# Design review: a minibinder against a Neisseria DUF1934 protein

Target, a DUF1934 domain-containing protein from Neisseria: MIYSAKLKKMDERIEEFAYFSIENNNLYCFLNCCPMAIEVNKVYNVELDYFIIDEFILEEVNTDESVIIPFERIGNSTQYKITGRLDGNTFTAGNICFEDDALQLEYSYLDGRLITLTVWRLNISVISESV

Starting design, an 81-residue minibinder: MLTFEEYARKIYDRFKKYYPNIEEEFVEDLIALVLDGNPNSEEKVEELMNKYGVTEDEFEFGMDLVMLFVEPLEEIRRRRR

A model of the two together, with the target as the first chain:
């Protein structure tokens, strides 16, 4: 799925990471594909994915009345806890949809549930400048 | 295809630009910690940081550098298992 993302700032030490505003979430993202020059405060059409290096770290959320924080960065690391609803192979958090067939293959028993997924990083692929 | 040593050198070369006193052996042991599946073990992290006298900032920066090159890391992990 393609989103409009505003570049908020570049990481001053690790230029492969940058902060984007996407669907009102301020996200620290790895620039997975970005062959073009990008500029702070410009808007881009992007794809957003999570990356997990090993096995899923996944927890069911059992409270229905607390405020849901869809994207929680773990300290100052690249890792995120992403809280959203699982529906088949689609995991939706903060109006952002992630598609991952492994979720359907391995975690179908959690279908329709609110879960928190711990990921190693968010990957952003810049497609084009938004007109 | 990067070997472990080539991967470690690549990370070390970037690391020392910001932390000139960092030891390459720290970088090697950091990669090994991740490959062994212990990067979130408080005991293992503290042991490594004390061994080399590195700060939390140095450790976090090193971990971020390791995760920049996740594809080579994953390939090295698969070859070990």
């Amino acid at each position: 799925m393609i989103y409009s993302a505003k570049l908020k700032k570049m990481d001053e030490r690790i230029e492969e990471f940058a902060y984007f505003s996407i669907e009102n979430n301020n996200l620290y993202c790895f620039l997975n594909c970005c062959p073009m020059a990008i500029e702070v405060n410009k808007v881009y059409n992007v794809e957003l994915d999570y990356f997990i290096i090993d096995e899923f770290i996944l927890e069911e959320v059992n409270t229905d009345e607390s405020v849901i924080i869809p994207f929680e960065r773990i300290g100052n690391s690249t890792q995120y806890k992403i809280t959203g609803r699982l529906d088949g192979n689609t995991f939706t958090a903060g109006n952002i949809c992630f598609e991952d067939d492994a979720l359907q293959l391995e975690y179908s028993y959690l279908d329709g549930r609110l879960i928190t997924l711990t990921v190693w990083r968010l990957n952003i692929s810049v497609i084009s400048e938004s007109v | 295809m990067l070997t472990f040593e080539e991967y470690a050198r690549k990370i070390y070369d970037r690391f020392k630009k910001y932390y000139p006193n960092i030891e390459e052996e720290f970088v090697e042991d950091l990669i090994a910690l991740v490959l062994d599946g212990n990067p979130n073990s408080e005991e293992k992290v503290e042991e490594l940081m004390n061994k080399y006298g590195v700060t939390e900032d140095e450790f976090e920066f090193g971990m971020d550098l390791v995760m920049l090159f996740v594809e080579p890391l994953e390939e090295i992990r698969r070859r070990r298992r």

The site combined strands and loops of the target, with nonpolar residues such as I14, F17, F30, F51, I53 and W120 lying among the charged R13, E16, D54 and R121. The starting binder covered it mainly with helix 4. Binder R14 and Y18 in helix 1 reached target E16 and R13 respectively, while in the binder's loops Y19 hydrogen-bonded to target R13 and P39 rested against target W120.

All structures and changes in binding described here were computed, and none was measured. Each mutant was compared with its parent, the best design at that point.

## 1. D to I at position 64

The mutant with D to I at position 64 was predicted to bind the target more avidly than the parent. In helix 4, the aspartate had touched only target I14. Isoleucine kept that contact and added target F17, Y28 and T78, although binder V70 lost touch with target I53. Burying a carboxylate among nonpolar groups is costly, so a branched hydrocarbon probably suited this patch better. The mutation was carried forward.

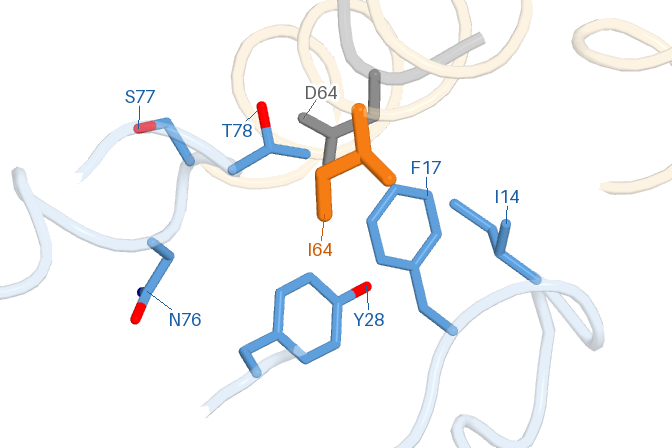
D to I at position 64, with the old side chain in gray, the new one in orange, and target residues including I14, F17, Y28 and T78 in blue. Throughout, dashed lines are the polar contacts of just the one model drawn; a bond that most other predictions lack is treated as absent in the text.

## 2. L to F at position 68 and L to E at position 73

Put simply, L to F at position 68 with L to E at position 73 made the modelled binder stick less tightly. Both sat in helix 4. F68 retained the leucine's contacts with target E16, F17 and F30 but lost I14, and E73 gave up the contact with target I53.

The binder also shifted on the site. Its M67 traded a backbone hydrogen bond to target R121 for one to W120 and left target T78, its L65 left target I14, and its E71 gained a salt bridge to target R121. Either the bulkier ring or the lost nonpolar contact could have been responsible. The parent was retained.

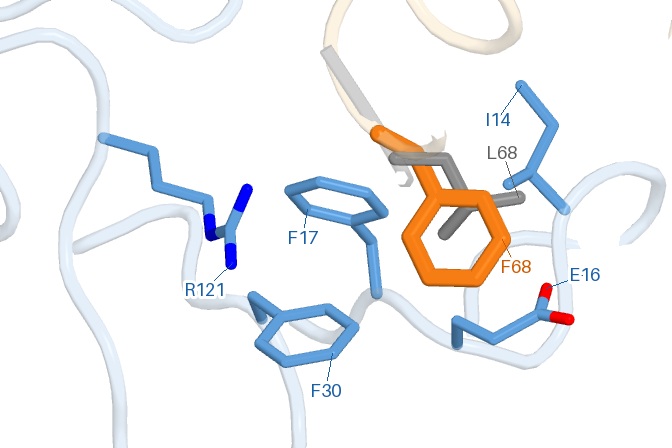
L to F at position 68, with target I14, E16, F17, F30 and R121.

## 3. E to Q at position 60 and L to V at position 68

If tested, E to Q at position 60 with L to V at position 68 would be expected to come out ahead of the parent. In helix 4, Q60 stayed against target N76 without the glutamate's hydrogen bond. V68 kept target E16 and F17 but no longer reached I14 or F30. These lost contacts did not explain a gain, though removing a charge or easing a tight fit may have helped. Both mutations were kept.

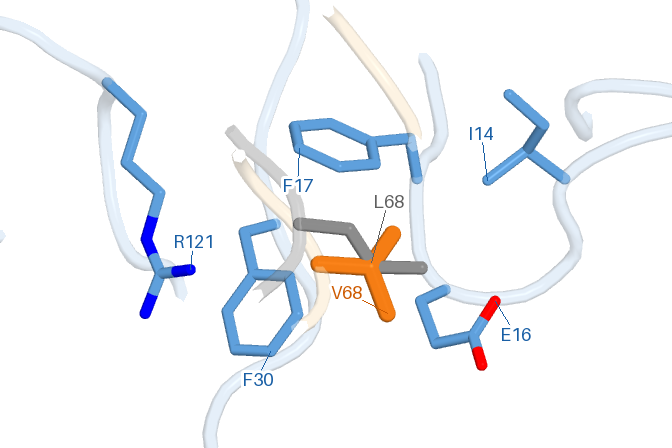
L to V at position 68, with target I14, E16, F17, F30 and R121.

## 4. N to Y at position 40 and M to D at position 67

The mutant with N to Y at position 40 and M to D at position 67 was predicted to bind less avidly than the parent. In a binder loop, Y40 preserved the hydrogen bond to target Q79 and also leaned against it. In helix 4, D67 kept the methionine's contacts with target T78, W120 and R121, adding a hydrogen bond to W120 and a salt bridge to R121, but lost target I53. The new polar bonds may not have repaid the cost of stripping water from the aspartate. Neither mutation was kept.

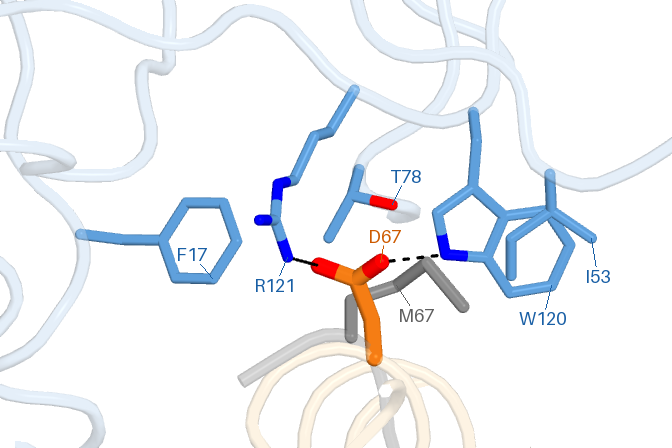
M to D at position 67, with target F17, I53, T78, W120 and R121.

## 5. R to H at position 14 and F to L at position 61

In the prediction, R to H at position 14 with F to L at position 61 made the binder stick far less tightly. Binder R14 had formed a salt bridge with target E16, and binder F61 had covered target R13 and I14. The mutant could not be placed reliably on the target, so its contacts were unknown. A shorter, mostly neutral histidine would replace arginine poorly, and leucine offers less surface than phenylalanine, but the two effects could not be separated. The parent stood.

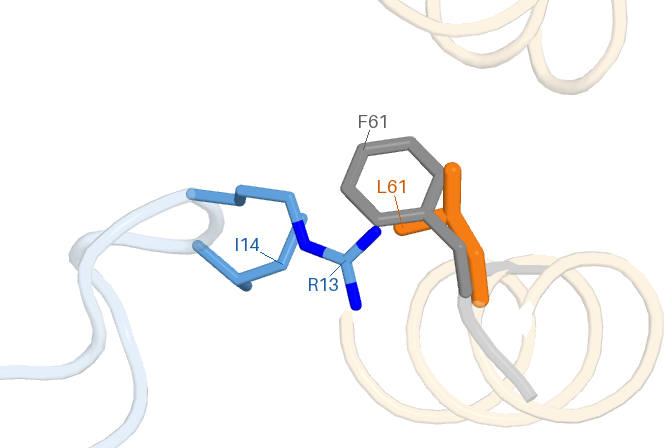
F to L at position 61, with target R13 and I14.

## 6. Y to D at position 18 and F to Y at position 61

Y to D at position 18 with F to Y at position 61 was expected to come out behind the parent. Binder Y18 had lain against target R13, which D18 only grazed despite its opposite charge. Y61 met target R13 and I14 as the phenylalanine had. This suggested that the target arginine was better served by a broad ring than by a short acid, although the added hydroxyl at position 61 might also have cost something. Both mutations were dropped.

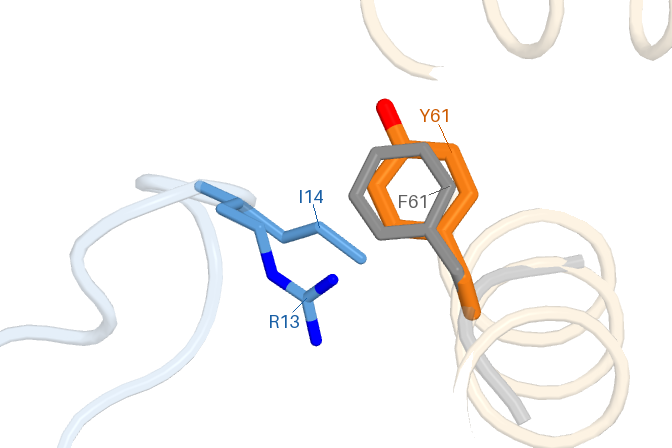
F to Y at position 61, with target R13 and I14.

## 7. V to I at position 34 and L to H at position 65

The mutant with V to I at position 34 and L to H at position 65 was computed to bind far less avidly than the parent. Position 34 in helix 2 still touched target W120, and position 65 in helix 4 still touched target I14. Binder D57 gained a salt bridge to target R13, while binder R77 lost its packing against target D54. These modest changes did not account for so large a loss. One plausible cause was the polar histidine pressed against a hydrocarbon side chain. The parent was retained.

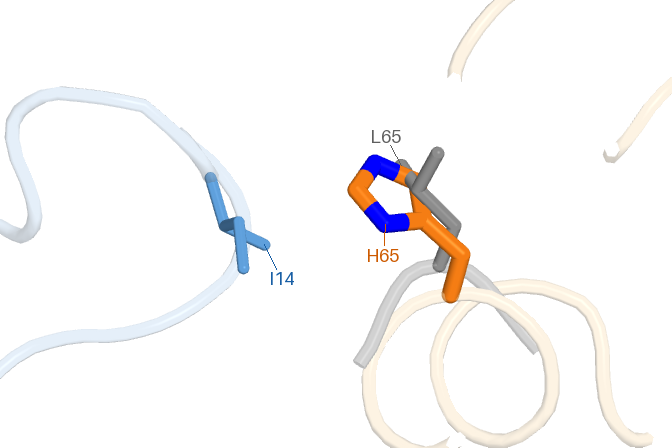
L to H at position 65, with target I14.

## 8. V to W at position 34 and I to Y at position 64

Put simply, V to W at position 34 with I to Y at position 64 left the modelled binder sticking about as before. W34 added target I53 to the valine's contact with W120. Y64 kept target I14 and T78 but left F17, instead meeting target N76 and S77 and hydrogen-bonding to target R73 and the N76 backbone. Binder E71 also paired with target R121. The new contacts may have merely offset the loss of target F17. Neither mutation was adopted.

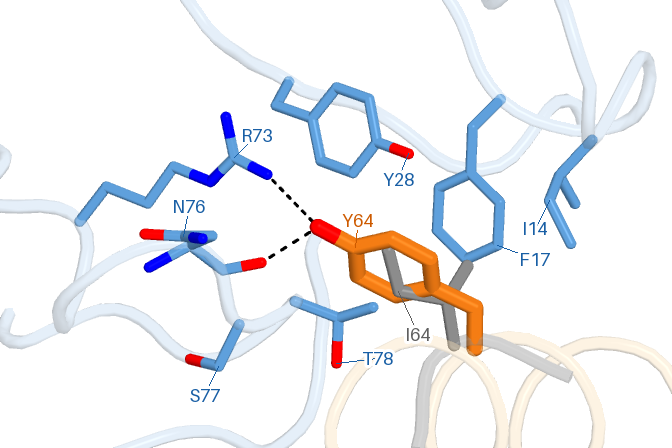
I to Y at position 64, with target residues including I14, F17, R73, N76 and T78.

## 9. R to Y at position 14 and Y to D at position 18

If tested, R to Y at position 14 with Y to D at position 18 would be expected to fall far behind the parent. The mutations replaced the helix 1 side chains that had engaged target E16 and R13, and no trustworthy bound arrangement emerged. Mutant 5 had behaved similarly and also lacked binder R14. That pointed to its salt bridge as an anchor, although R14 was never changed alone. The parent stood.

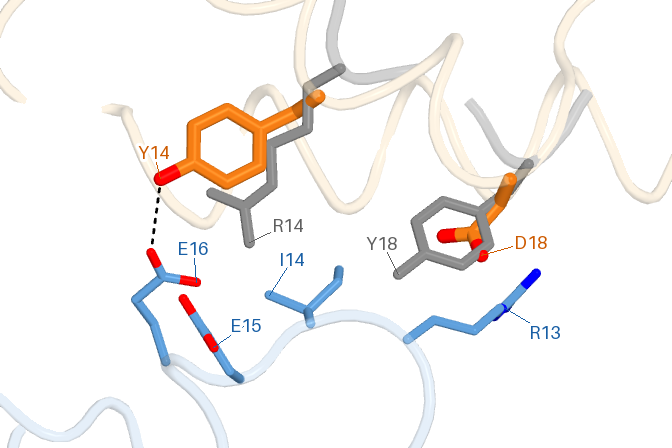
R to Y at position 14 and Y to D at position 18, with target R13, I14, E15 and E16.

## 10. F to L at position 61 and V to L at position 68

The mutant with F to L at position 61 and V to L at position 68 was predicted to bind less avidly than the parent. L61 still touched target R13 and I14, and L68 regained target F30 alongside E16 and F17. Some contacts appeared elsewhere, but binder P39 left target W120, and binder M67 lost target T78 and its backbone hydrogen bond to R121. Mutant 2 had lost the same M67 contacts, hinting that changes around position 68 could disturb its neighbour. The missing ring at position 61 was an equally possible cause. Both mutations were dropped.

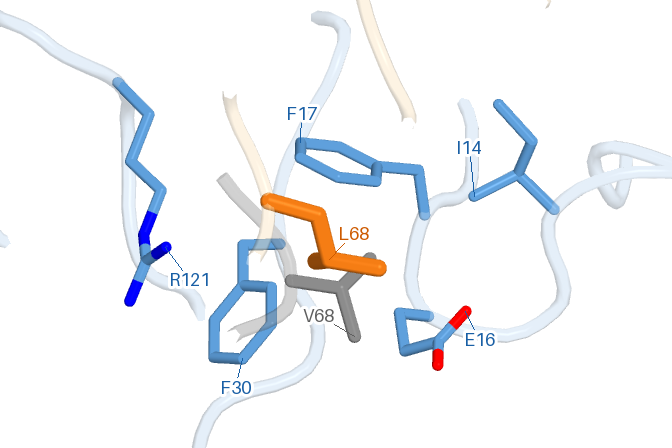
V to L at position 68, with target I14, E16, F17, F30 and R121.

## 11. L to K at position 2 and Y to F at position 18

L to K at position 2 with Y to F at position 18 made the binder stick more tightly in the prediction. Position 2, in a loop, made no lasting contact with the target in either form, and F18 lay against target R13 as the tyrosine had. Elsewhere, binder E71 settled against target F51 and R121 and formed a salt bridge with the latter, while binder R77 lost its packing against target D54. Contacts at the mutated positions did not explain the gain. Both mutations were carried forward.

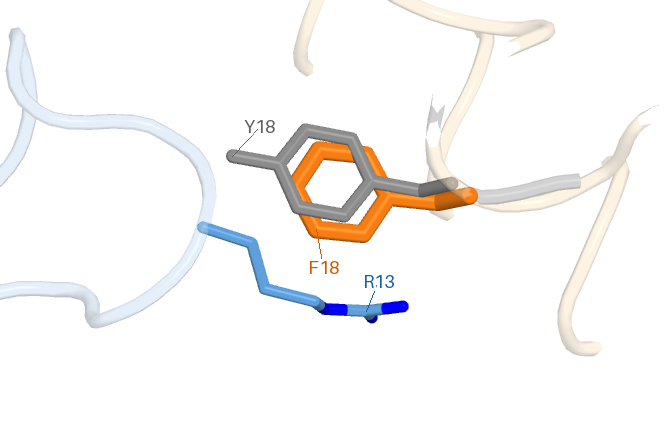
Y to F at position 18, with target R13.

## 12. V to I at position 70 and E to L at position 74

V to I at position 70 with E to L at position 74 was expected to come out ahead of the parent. In helix 4, E74 had sat close to the like charge of target D54, whereas L74 nestled against target F51 and I53. I70 kept the valine's contacts with those two residues but lost target R121. Binder N40 and M63 gained target W120, binder M67 gained target I53, and N40 lost its hydrogen bond to target Q79. Exchanging repulsion for nonpolar packing was a likely explanation, though neither mutation was isolated. Both were kept.

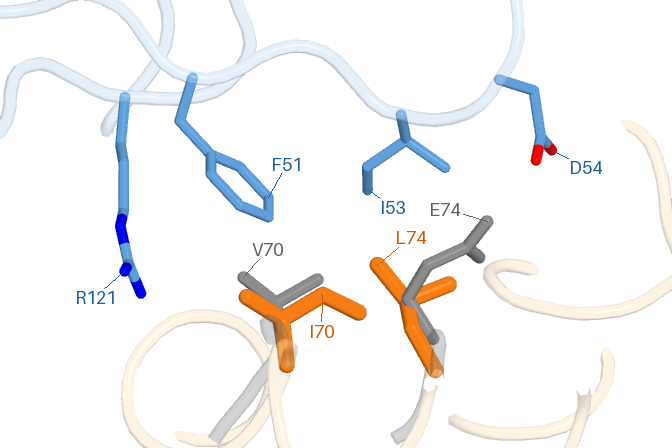
V to I at position 70 and E to L at position 74, with target F51, I53, D54 and R121.

## 13. F to Y at positions 4 and 18

The mutant with F to Y at both positions 4 and 18 was predicted to bind about as the parent did. In helix 1, neither ring at position 4 engaged the target consistently, and either ring at position 18 rested on target R13. The added hydroxyls appeared to be tolerated without benefit, and the parent was retained.

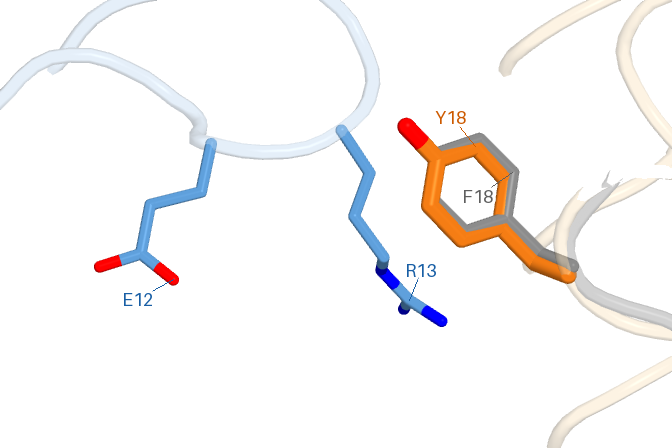
F to Y at position 18, with target E12 and R13.

## 14. I to F at position 64 and M to D at position 67

Put simply, I to F at position 64 with M to D at position 67 loosened the binder's predicted hold. F64 added target Y28 and S77 to I14, F17 and T78. D67 again lost target I53, while touching F17, hydrogen-bonding to T78 and W120, and forming a salt bridge with R121. Binder V68 lost target F17. As in mutant 4, extra polar bonds brought no net gain, perhaps because the charge sat among aromatic rings, though the larger residue at position 64 could also have hurt. Neither mutation was kept.

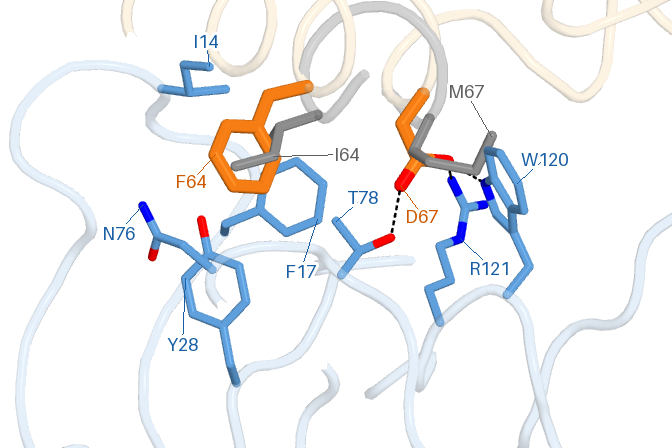
I to F at position 64 and M to D at position 67, with target residues including F17, Y28, T78, W120 and R121.

## 15. F to Y at position 18

If tested alone, F to Y at position 18 would be expected to finish roughly level with the parent. Both rings lay against target R13, and binder Q60 picked up a contact with target S77. The hydroxyl thus seemed unimportant, which argued against crediting its removal alone for the gain in mutant 11. The parent kept F18.

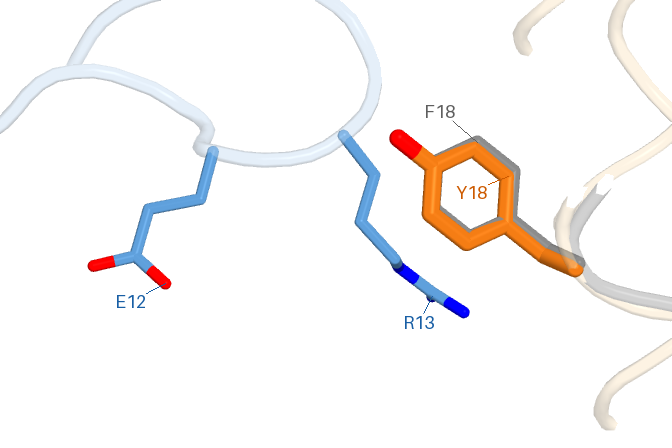
F to Y at position 18, beside target E12 and R13.

## 16. I to F at position 64

The mutant with only I to F at position 64 was predicted to bind less avidly than the parent. The ring kept target I14 and T78 but exchanged F17 for N76 and S77, and binder M67 lost target I53. It resembled the tyrosine of mutant 8 without the hydrogen bonds that may have compensated there. The compact isoleucine probably fitted better and was retained. This result also meant that the loss in mutant 14 could not be assigned to D67 alone.

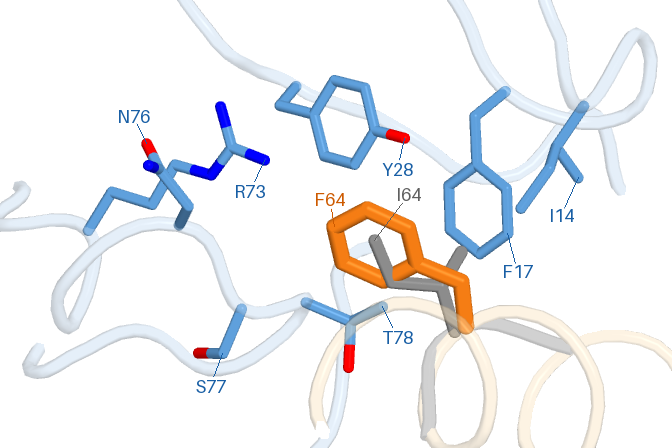
I to F at position 64, with target residues including I14, F17, N76, S77 and T78.

## The final design

The best design was mutant 12, predicted to bind far better than the start. It carried L to K at position 2, Y to F at position 18, E to Q at position 60, D to I at position 64, L to V at position 68, V to I at position 70 and E to L at position 74, and its interface was modelled with confidence.

Final sequence: MKTFEEYARKIYDRFKKFYPNIEEEFVEDLIALVLDGNPNSEEKVEELMNKYGVTEDEFQFGMILVMVFIEPLLEIRRRRR

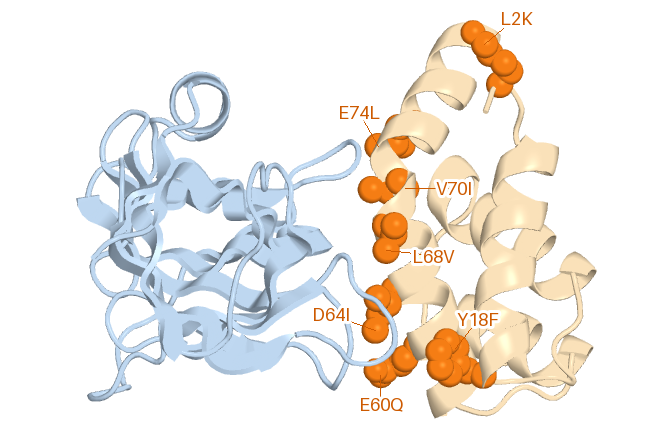
The final complex, with the target in pale blue, the binder in pale orange and the side chains that differ from the start as orange spheres.

## What this target wants from a binder

The predictions favored a largely nonpolar face on helix 4. The clearest case was isoleucine at binder position 64, against target I14, F17 and T78, which outperformed both aspartate and phenylalanine in single mutations. Paired mutations gave less direct support for phenylalanine at 61 and leucine at 65 over target I14, methionine at 67 beside target W120, a small valine at 68, and aliphatic residues at 70 and 74 over target F51 and I53.

Around that face, the favored design matched charges, pairing binder R14, E71 and R77 with target E16, R121 and D54 respectively. It met target R13 with a hydrogen bond from binder Y19 and an aromatic ring at position 18, where phenylalanine and tyrosine served about equally.

The predictions argued against aspartate at binder positions 18, 64 and 67, histidine at 65, glutamate at 73 or 74, and replacing R14, with the caution that most of these were seen only alongside a second mutation. Added contacts were an unreliable guide: several mutants gained hydrogen bonds or salt bridges and were still predicted to bind less well.